Nanobody replacements against a putative membrane protein from Cereibacter

A methionine on a loop beside the target's helices is the landmark of this site, where hydrophobic side chains mingle with charged ones. The target is a putative membrane protein from Cereibacter, possibly one domain of it. All structures and binding effects here are computed, not measured.

The target sequence: MTMIRTLTAAATAATLLATAGWSQQATTNDPADFAQMAGVSNMFEIESSRLVLDRQLDDVEVTDFARRMIEDHTMAGEQMMAAAAEEGVNVPTMLDDEHQAKLQQLQQAEGDAFGQAYIQAQVEAHEKAVTLFEGFSQQGQEGPLRNFAAETLPKLQEHEQSIRAIANQPAQ

The starting nanobody: EVQLQASGGGLVQAGGSLRLSCAASRSNIVIIAWGWYRQAPGKQRELVASINILGRTNYPDSVKGRFAISRDNAENTVYLQMNSLKPEDTAVYYCNTKDLAKEEFWGQGTQVTVSS

In silico complex, binder last:
């Protein structure tokens, strides 16, 4: 049960000051690329949070966070699709292989490992989402999707602050 | 594509119970709602139960208190428990799903017949 996943996630969060000066920015100027990346990420947020509700964890803070993720990301998905339609851009309706694999790994975790894996996945996902939305809102092609990114960014930053606060709490 | 198969119908006496199930094929889509509908001969299809991704349910007055929808996400299955059945519940029952894009997917129906 205690298999494997934990080391990769922890290493990335702590050491990223080296990449701040270089390449790896997960953002784009192209509305189609934005819609693809944001759409898949949004679906992952909804599905991974549903798993929390299915597990009926005793951790009220994690459960409340998951409920908020479903509510906020369902609304964001609807808003993104409306904005994309105005620009003639498609939003994906299916998870890609990468996010399916992440979801499967989360589904296989049990007990306390599940809650910790969910928290780690949420920290990573929201760090990436804030980077993507901030970059696109500033440098993306003007249009409804850029406006959507700018309007949604504060909520994603609130989500990131919330999950980081949960991640820093002692295990109960 | 999502494929839905409803089962569990049959013949039952008034006052009896049936449990319907509807299993979805494996899919990469995000389903945000499940519904059960019924259609009697000559009538339009009507909603009898729905459940969303947060677990919130909805029922019309005609079945409220008698029918209960539930789901098992690990099995990709939704259920309809039907109690205190009446002859007017006789119909073909269908399940459906709605994804994040609000696209609807429908299953084949299962016949429920309630005898006097």
């Amino acid at each position: 049960m205690t298999m494997i996943r934990t080391l990769t996630a922890a290493a990335t969060a702590a050491t990223l000051l080296a990449t701040a000066g270089w390449s790896q920015q997960a953002t784009t100027n192209d509305p189609a690329d934005f819609a693809q990346m944001a759409g898949v990420s949004n679906m992952f947020e909804i599905e991974s949070s549903r798993l929390v509700l299915d597990r009926q964890l005793d951790d009220v803070e994690v459960t409340d966070f998951a409920r908020r993720m479903i509510e906020d990301h369902t609304m964001a998905g609807e808003q993104m699709m409306a904005a994309a339609a105005e620009e003639g851009v498609n939003v994906p309706t299916m998870l890609d292989d990468e996010h399916q694999a992440k979801l499967q790994q989360l589904q296989q975790a049990e007990g306390d490992a599940f809650g910790q894996a969910y928290i780690q996945a949420q920290v990573e996902a929201h760090e990436k989402a804030v980077t993507l939305f901030e970059g696109f809102s500033q440098q993306g092609q003007e249009g409804p999707l850029r406006n959507f990114a700018a309007e949604t960014l504060p909520k994603l930053q609130e989500h990131e602050q919330s999950i980081r606060a949960i991640a820093n709490q002692p295990a109960q | 594509e999502v494929q839905l198969q409803a089962s569990g119908g049959g013949l039952v006496q008034a006052g009896g119970s049936l449990r319907l199930s509807c299993a979805a094929s494996r899919s990469n889509i995000v389903i945000i709602a499940w519904g059960w509908y019924r259609q009697a001969p000559g009538k339009q299809r009507e909603l009898v139960a729905s459940i969303n991704i947060l677990g919130r349910t909805n029922y019309p007055d005609s079945v409220k208190g008698r029918f209960a929808i539930s789901r098992d996400n690990a099995e990709n299955t939704v259920y309809l428990q039907m109690n205190s059945l009446k002859p007017e519940d006789t119909a073909v029952y269908y399940c459906n799903t709605k994804d994040l894009a609000k696209e609807e997917f429908w299953g084949q129906g299962t016949q429920v017949t309630v005898s006097s």

Numbering runs sequentially along each chain, with no antibody scheme. In CDR1, the binder's N28 and I29 rest on that methionine, M94, while V30 lies against the target's M43, I46 and E47. In CDR2, I53 meets the target's R50, and L54 its R67, I70 and E71. Framework N73 hydrogen-bonds to target D54. From CDR3, L100 and A101 reach target M81, and K102 pairs with target E78. Each round alters the parent sequence, the best design so far, and only an improvement is carried forward.

Round 1 tries I31P in CDR1, which yields a binder predicted to grip the target far less firmly than the parent sequence. I31 only grazes the target's E47, yet the variant has no reliable placement. Proline removes a backbone NH and restricts the chain, so it may distort the loop.

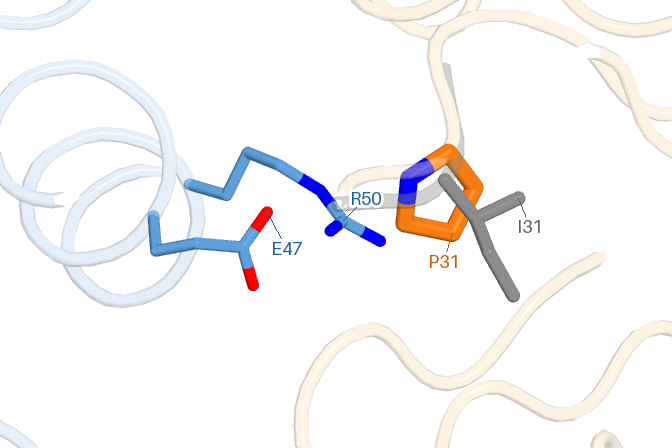
I31P beside target E47 and R50, with the old side chain gray, the new one orange and target residues blue. Only one of the repeated predictions is pictured each time, with dashes for its possible hydrogen bonds; the text counts only contacts that most of the models share.

In round 2, N28R/I31L/I53T appears in the model to leave the binder better at binding. R28 keeps the asparagine's contacts with target M94 and Q100 and its backbone hydrogen bond to L95, and adds a salt bridge to D97. L31 still only brushes target E47, T53 touches I70 as well as R50, and the binder's V30 gains a backbone hydrogen bond to target T93. The salt bridge is a plausible cause, but this round cannot separate the replacements. All three enter the parent sequence.

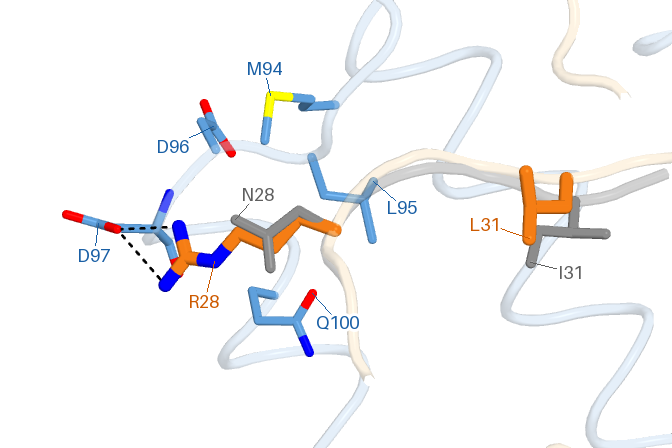
N28R and I31L, with target M94, L95, D97 and Q100.

For round 3, the model says V30N/D99H/L100G greatly weakens the interface. No dependable pose emerges. V30 had covered target M43, E47 and L95, and L100 had covered I46, T74 and M81, whereas D99 hardly reached T93. Losing two hydrophobic side chains from a largely nonpolar surface is the likely trouble.

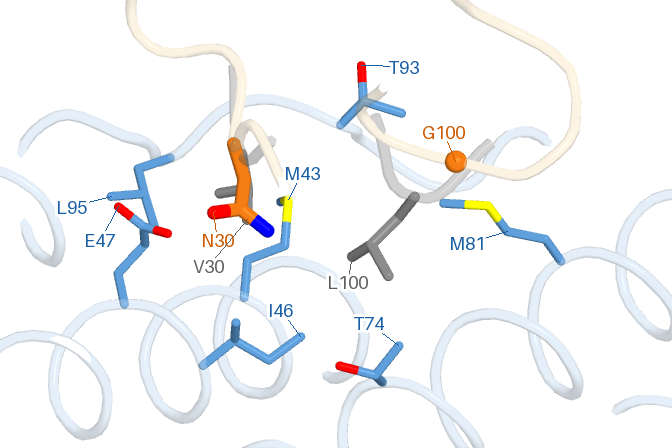
V30N and L100G laid onto the earlier pose, with target M43, I46, T74 and M81.

Round 4 brings I29S/I32N/L100I, and predicted affinity is lower. S29 barely reaches target M94, on which isoleucine rested. N32 trades faint contacts with target T74 and E78 for a hydrogen bond to R50, which the binder's T53 now also bonds. I100 keeps target M81 but exchanges I46 and T74 for M43 and T93. The salt bridge to target E78 disappears, and the binder's D72 nears the like-charged D54. The new hydrogen bonds apparently do not repay these costs.

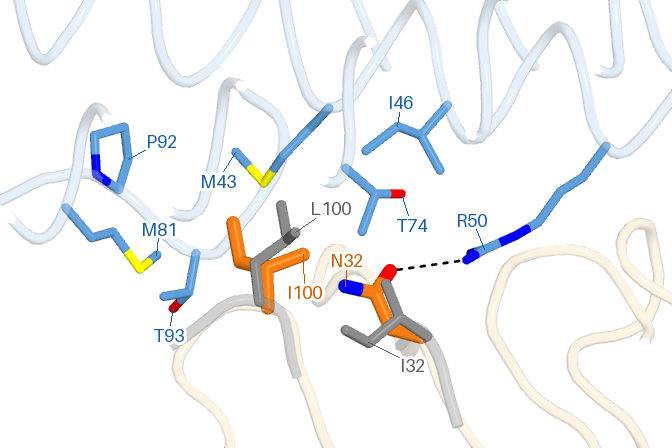
L100I and I32N, with target M43, I46, R50, T74 and M81.

The R28N/W34R/T53I variant of round 5 looks, in the model, like a worse binder than the parent sequence. N28 holds on to target M94 and L95 but loses D97 and Q100, and V30's bond to target T93 goes too. I53 adds target I46, and framework R71 finds a salt bridge with D54. Position 34 makes no steady contact either way, though burying a charge in place of tryptophan could disturb the fold. The blame cannot be assigned to any one replacement.

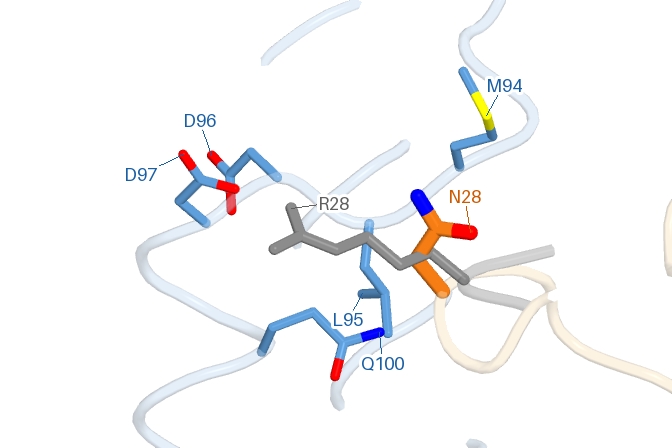
R28N, with target M94, L95, D97 and Q100.

Round 6 makes L100F alone, and computed binding decreases. The ring keeps leucine's partners and adds the target's M43 and G77, but the binder loses T53's contact with I70 and K102's salt bridge to E78. The bulkier side chain may nudge the binder out of position, so touching more residues need not mean fitting better.

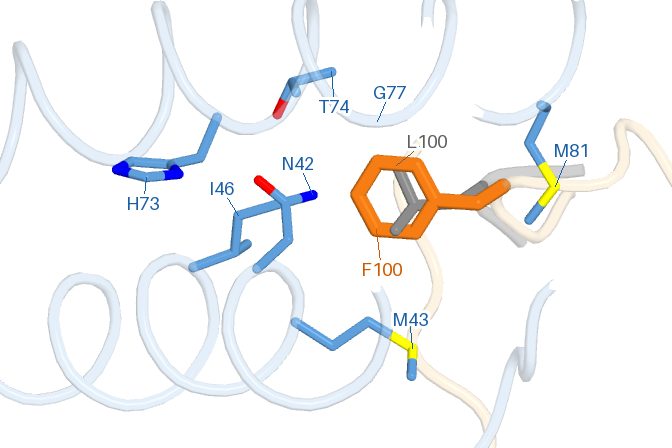
L100F, with target M43, I46, T74, G77 and M81.

Round 7, R28P/I29L/L54S, gives a binder expected to hold the target much less firmly. The model cannot place it with confidence. Proline has no charge to offer target D97, leucine reshapes the contact with M94, and serine is probably too short to span R67, I70 and E71. Any of these could contribute.

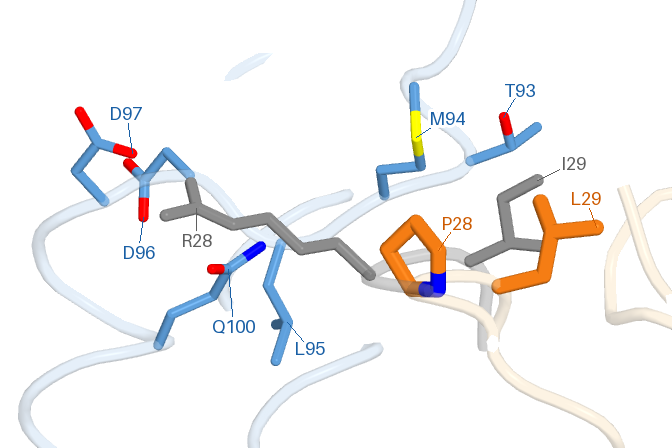
R28P and I29L, with target M94, L95, D97 and Q100.

In round 8, A101Y/K102R appears to improve modelled binding. Alanine touched only target M81, while tyrosine also lies against V91 and hydrogen-bonds to the backbone of P92. A ring tipped with a hydroxyl suits nonpolar side chains next to an exposed backbone. R102 preserves the salt bridge to target E78. Elsewhere, V30 gains target I46 but loses its bond to T93, and L100 leaves M81. Tyrosine seems the likelier contributor, though it is not tested alone. Both replacements join the parent sequence.

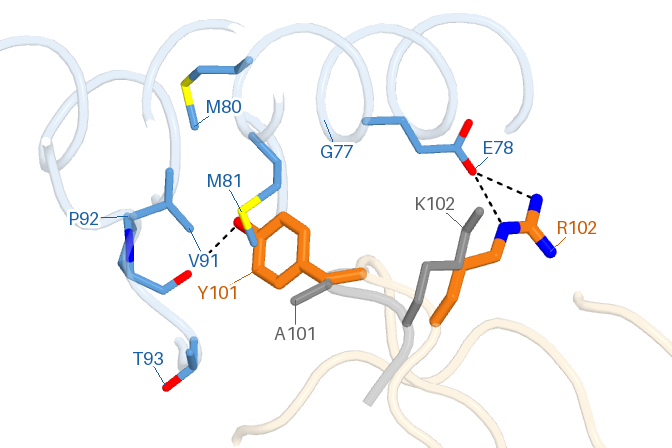
A101Y and K102R, with target E78, M81, V91 and P92.

With R28Y/R102N in round 9, the model reports a much weaker interface. No trustworthy pose is found. These arginines paired with the target's D97 and E78, and neutral replacements can form neither salt bridge, which may leave both CDR1 and CDR3 poorly anchored.

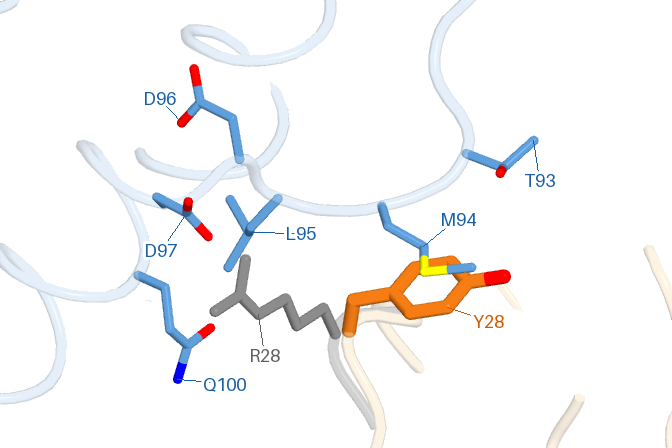
R28Y laid onto the earlier pose, with target M94, L95, D97 and Q100.

Round 10 tests T53I by itself, and predicted affinity is higher. Threonine touched the target's R50 and I70, and isoleucine touches only R50, so the contacts do not explain the gain. Perhaps isoleucine better covers the arginine's hydrocarbon stem. The result suggests that this replacement was not the problem in round 5. The parent sequence takes I53.

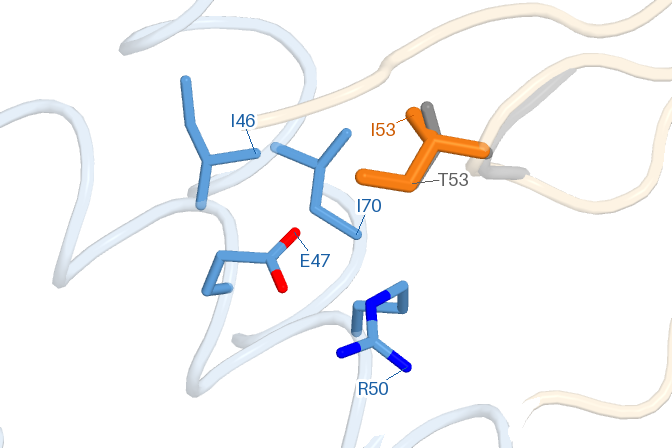
T53I, with target I46, E47, R50 and I70.

Round 11's R28I/Y101S variant is modelled as a far worse binder. I28 retains target M94 and Q100 but loses both the D97 salt bridge and the backbone bond to L95. S101 keeps target M81 but not V91 or P92. L100 regains target M81, while V30 loses I46. The binder probably suffers from loosening its hold on the target's loop from both sides.

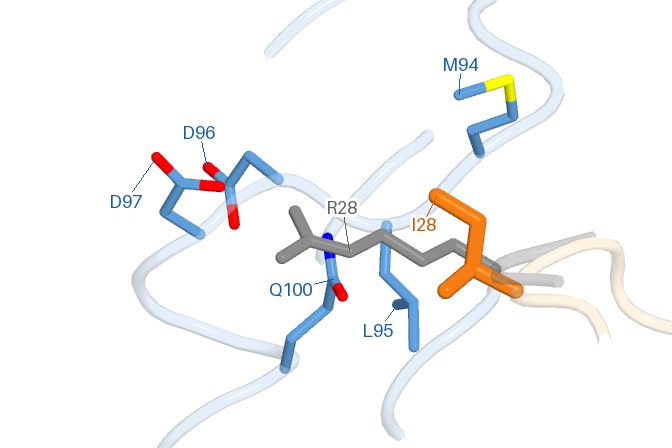
R28I, with target M94, L95, D97 and Q100.

Round 12 isolates R28L, and calculated binding falls. Leucine keeps the target's M94 and Q100 and the backbone bond to L95, but gives up the packing against L95 and all contact with D97. This is the cleanest evidence that arginine's reach and charge matter here.

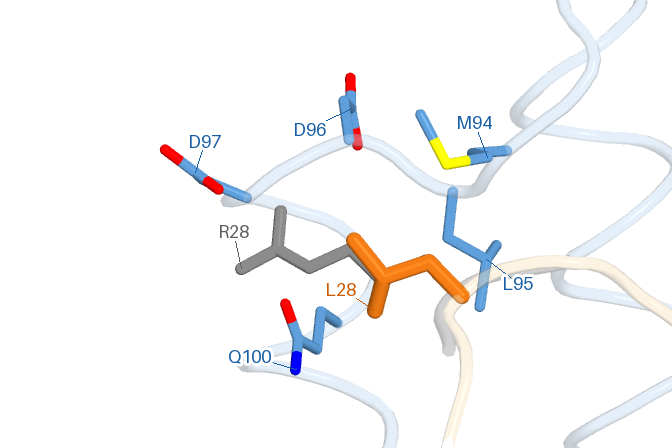
R28L, with target M94, L95, D97 and Q100.

In round 13, I32S produces a far looser predicted grip. I32 scarcely touches target T74, and serine scarcely touches R50. The neighbors shift, however: V30 loses target I46, L54 loses R67 and L100 loses T74, despite new contacts from L31 to R50 and Y101 to T93. I32 may brace the binding loops, which would also fit the polar replacement in round 4.

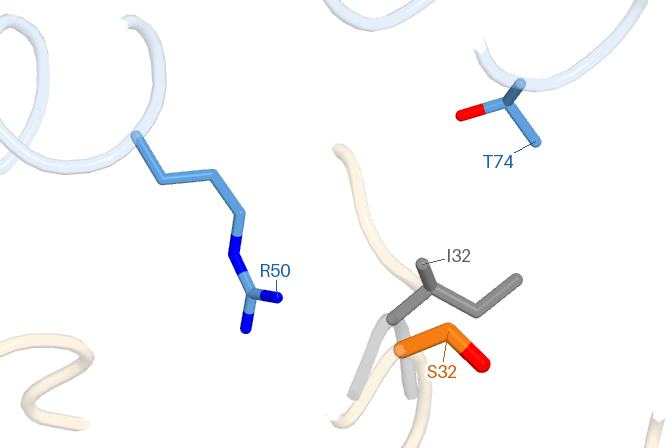
I32S, with target R50 and T74.

Round 14 combines Y101A/E103P, which in this model leaves the binder much worse at binding. Its pose cannot be settled. Alanine is too small to reproduce tyrosine's contacts with target V91 and P92. E103 has no steady partner, but proline could bend CDR3. Since earlier designs dock with A101, the proline deserves suspicion.

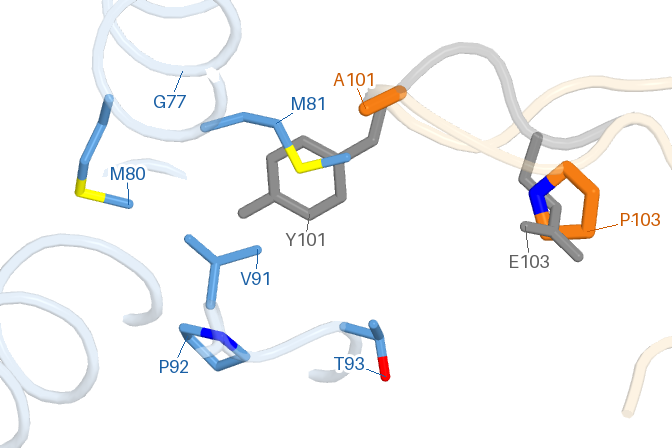
Y101A and E103P laid onto the earlier pose, with target M81, V91 and P92.

For round 15, the model says I53P sharply weakens the interface. Proline only skims the target's R50 and I70, where isoleucine rested against R50. V30 loses target I46 and N73 stops packing against D54, while L31 and Y101 gain the same contacts as in round 13. A short, rigid residue seems to unseat more than its own position.

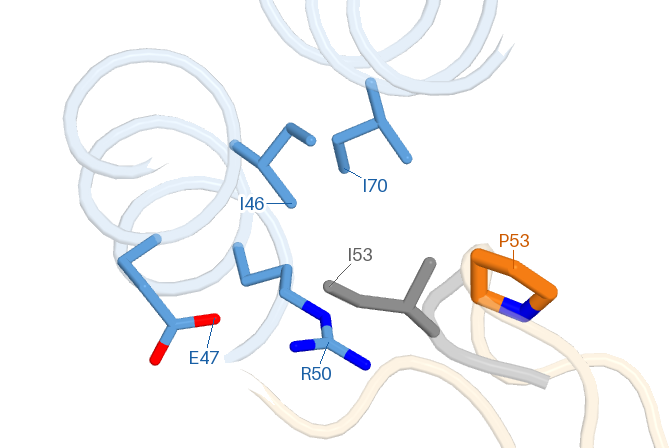
I53P, with target I46, E47, R50 and I70.

Round 16 tries I29G/I53V/Y101W, and expected affinity is far lower. There is no convincing pose to inspect. Glycine removes the side chain on target M94, valine offers R50 less surface, and tryptophan is bulkier than tyrosine and lacks its hydroxyl. Their separate effects are unknown.

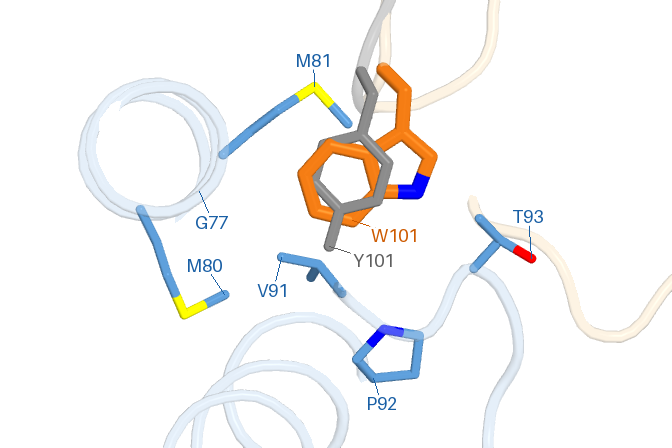
Y101W, with target M81, V91 and P92.

The best design overall comes from round 10 and carries N28R/I31L/A101Y/K102R relative to the start. It is predicted to bind far better than the starting nanobody, with a confidently modelled interface, although its R71 sits near the target's like-charged R50.

The final sequence: EVQLQASGGGLVQAGGSLRLSCAASRSRIVLIAWGWYRQAPGKQRELVASINILGRTNYPDSVKGRFAISRDNAENTVYLQMNSLKPEDTAVYYCNTKDLYREEFWGQGTQVTVSS

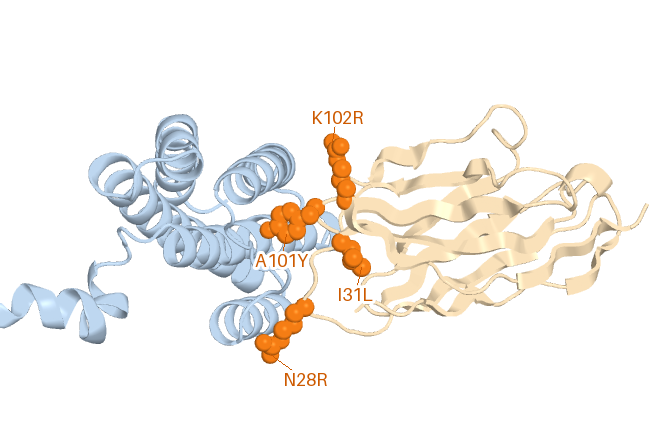
The final complex, with the target pale blue, the binder pale orange and side chains that differ from the start as orange spheres.

For this target, the predictions favor a hydrophobic center with positive charges at its edges. The binder's position 28 wants arginine, lying along target M94 and pairing with D97, and position 102 a positive side chain for E78. Position 101 does best in designs with tyrosine, reaching target M81, V91 and P92. Single replacements support leucine over phenylalanine at 100, isoleucine over threonine or proline at 53, and isoleucine over serine at 32. The binder's I29, V30 and L54 also seem worth keeping, though they are only changed in combination. The predictions argue against prolines in the binding loops, small or polar substitutes for the hydrophobic residues, extra bulk at 100, and removing the charges that face the target's acids.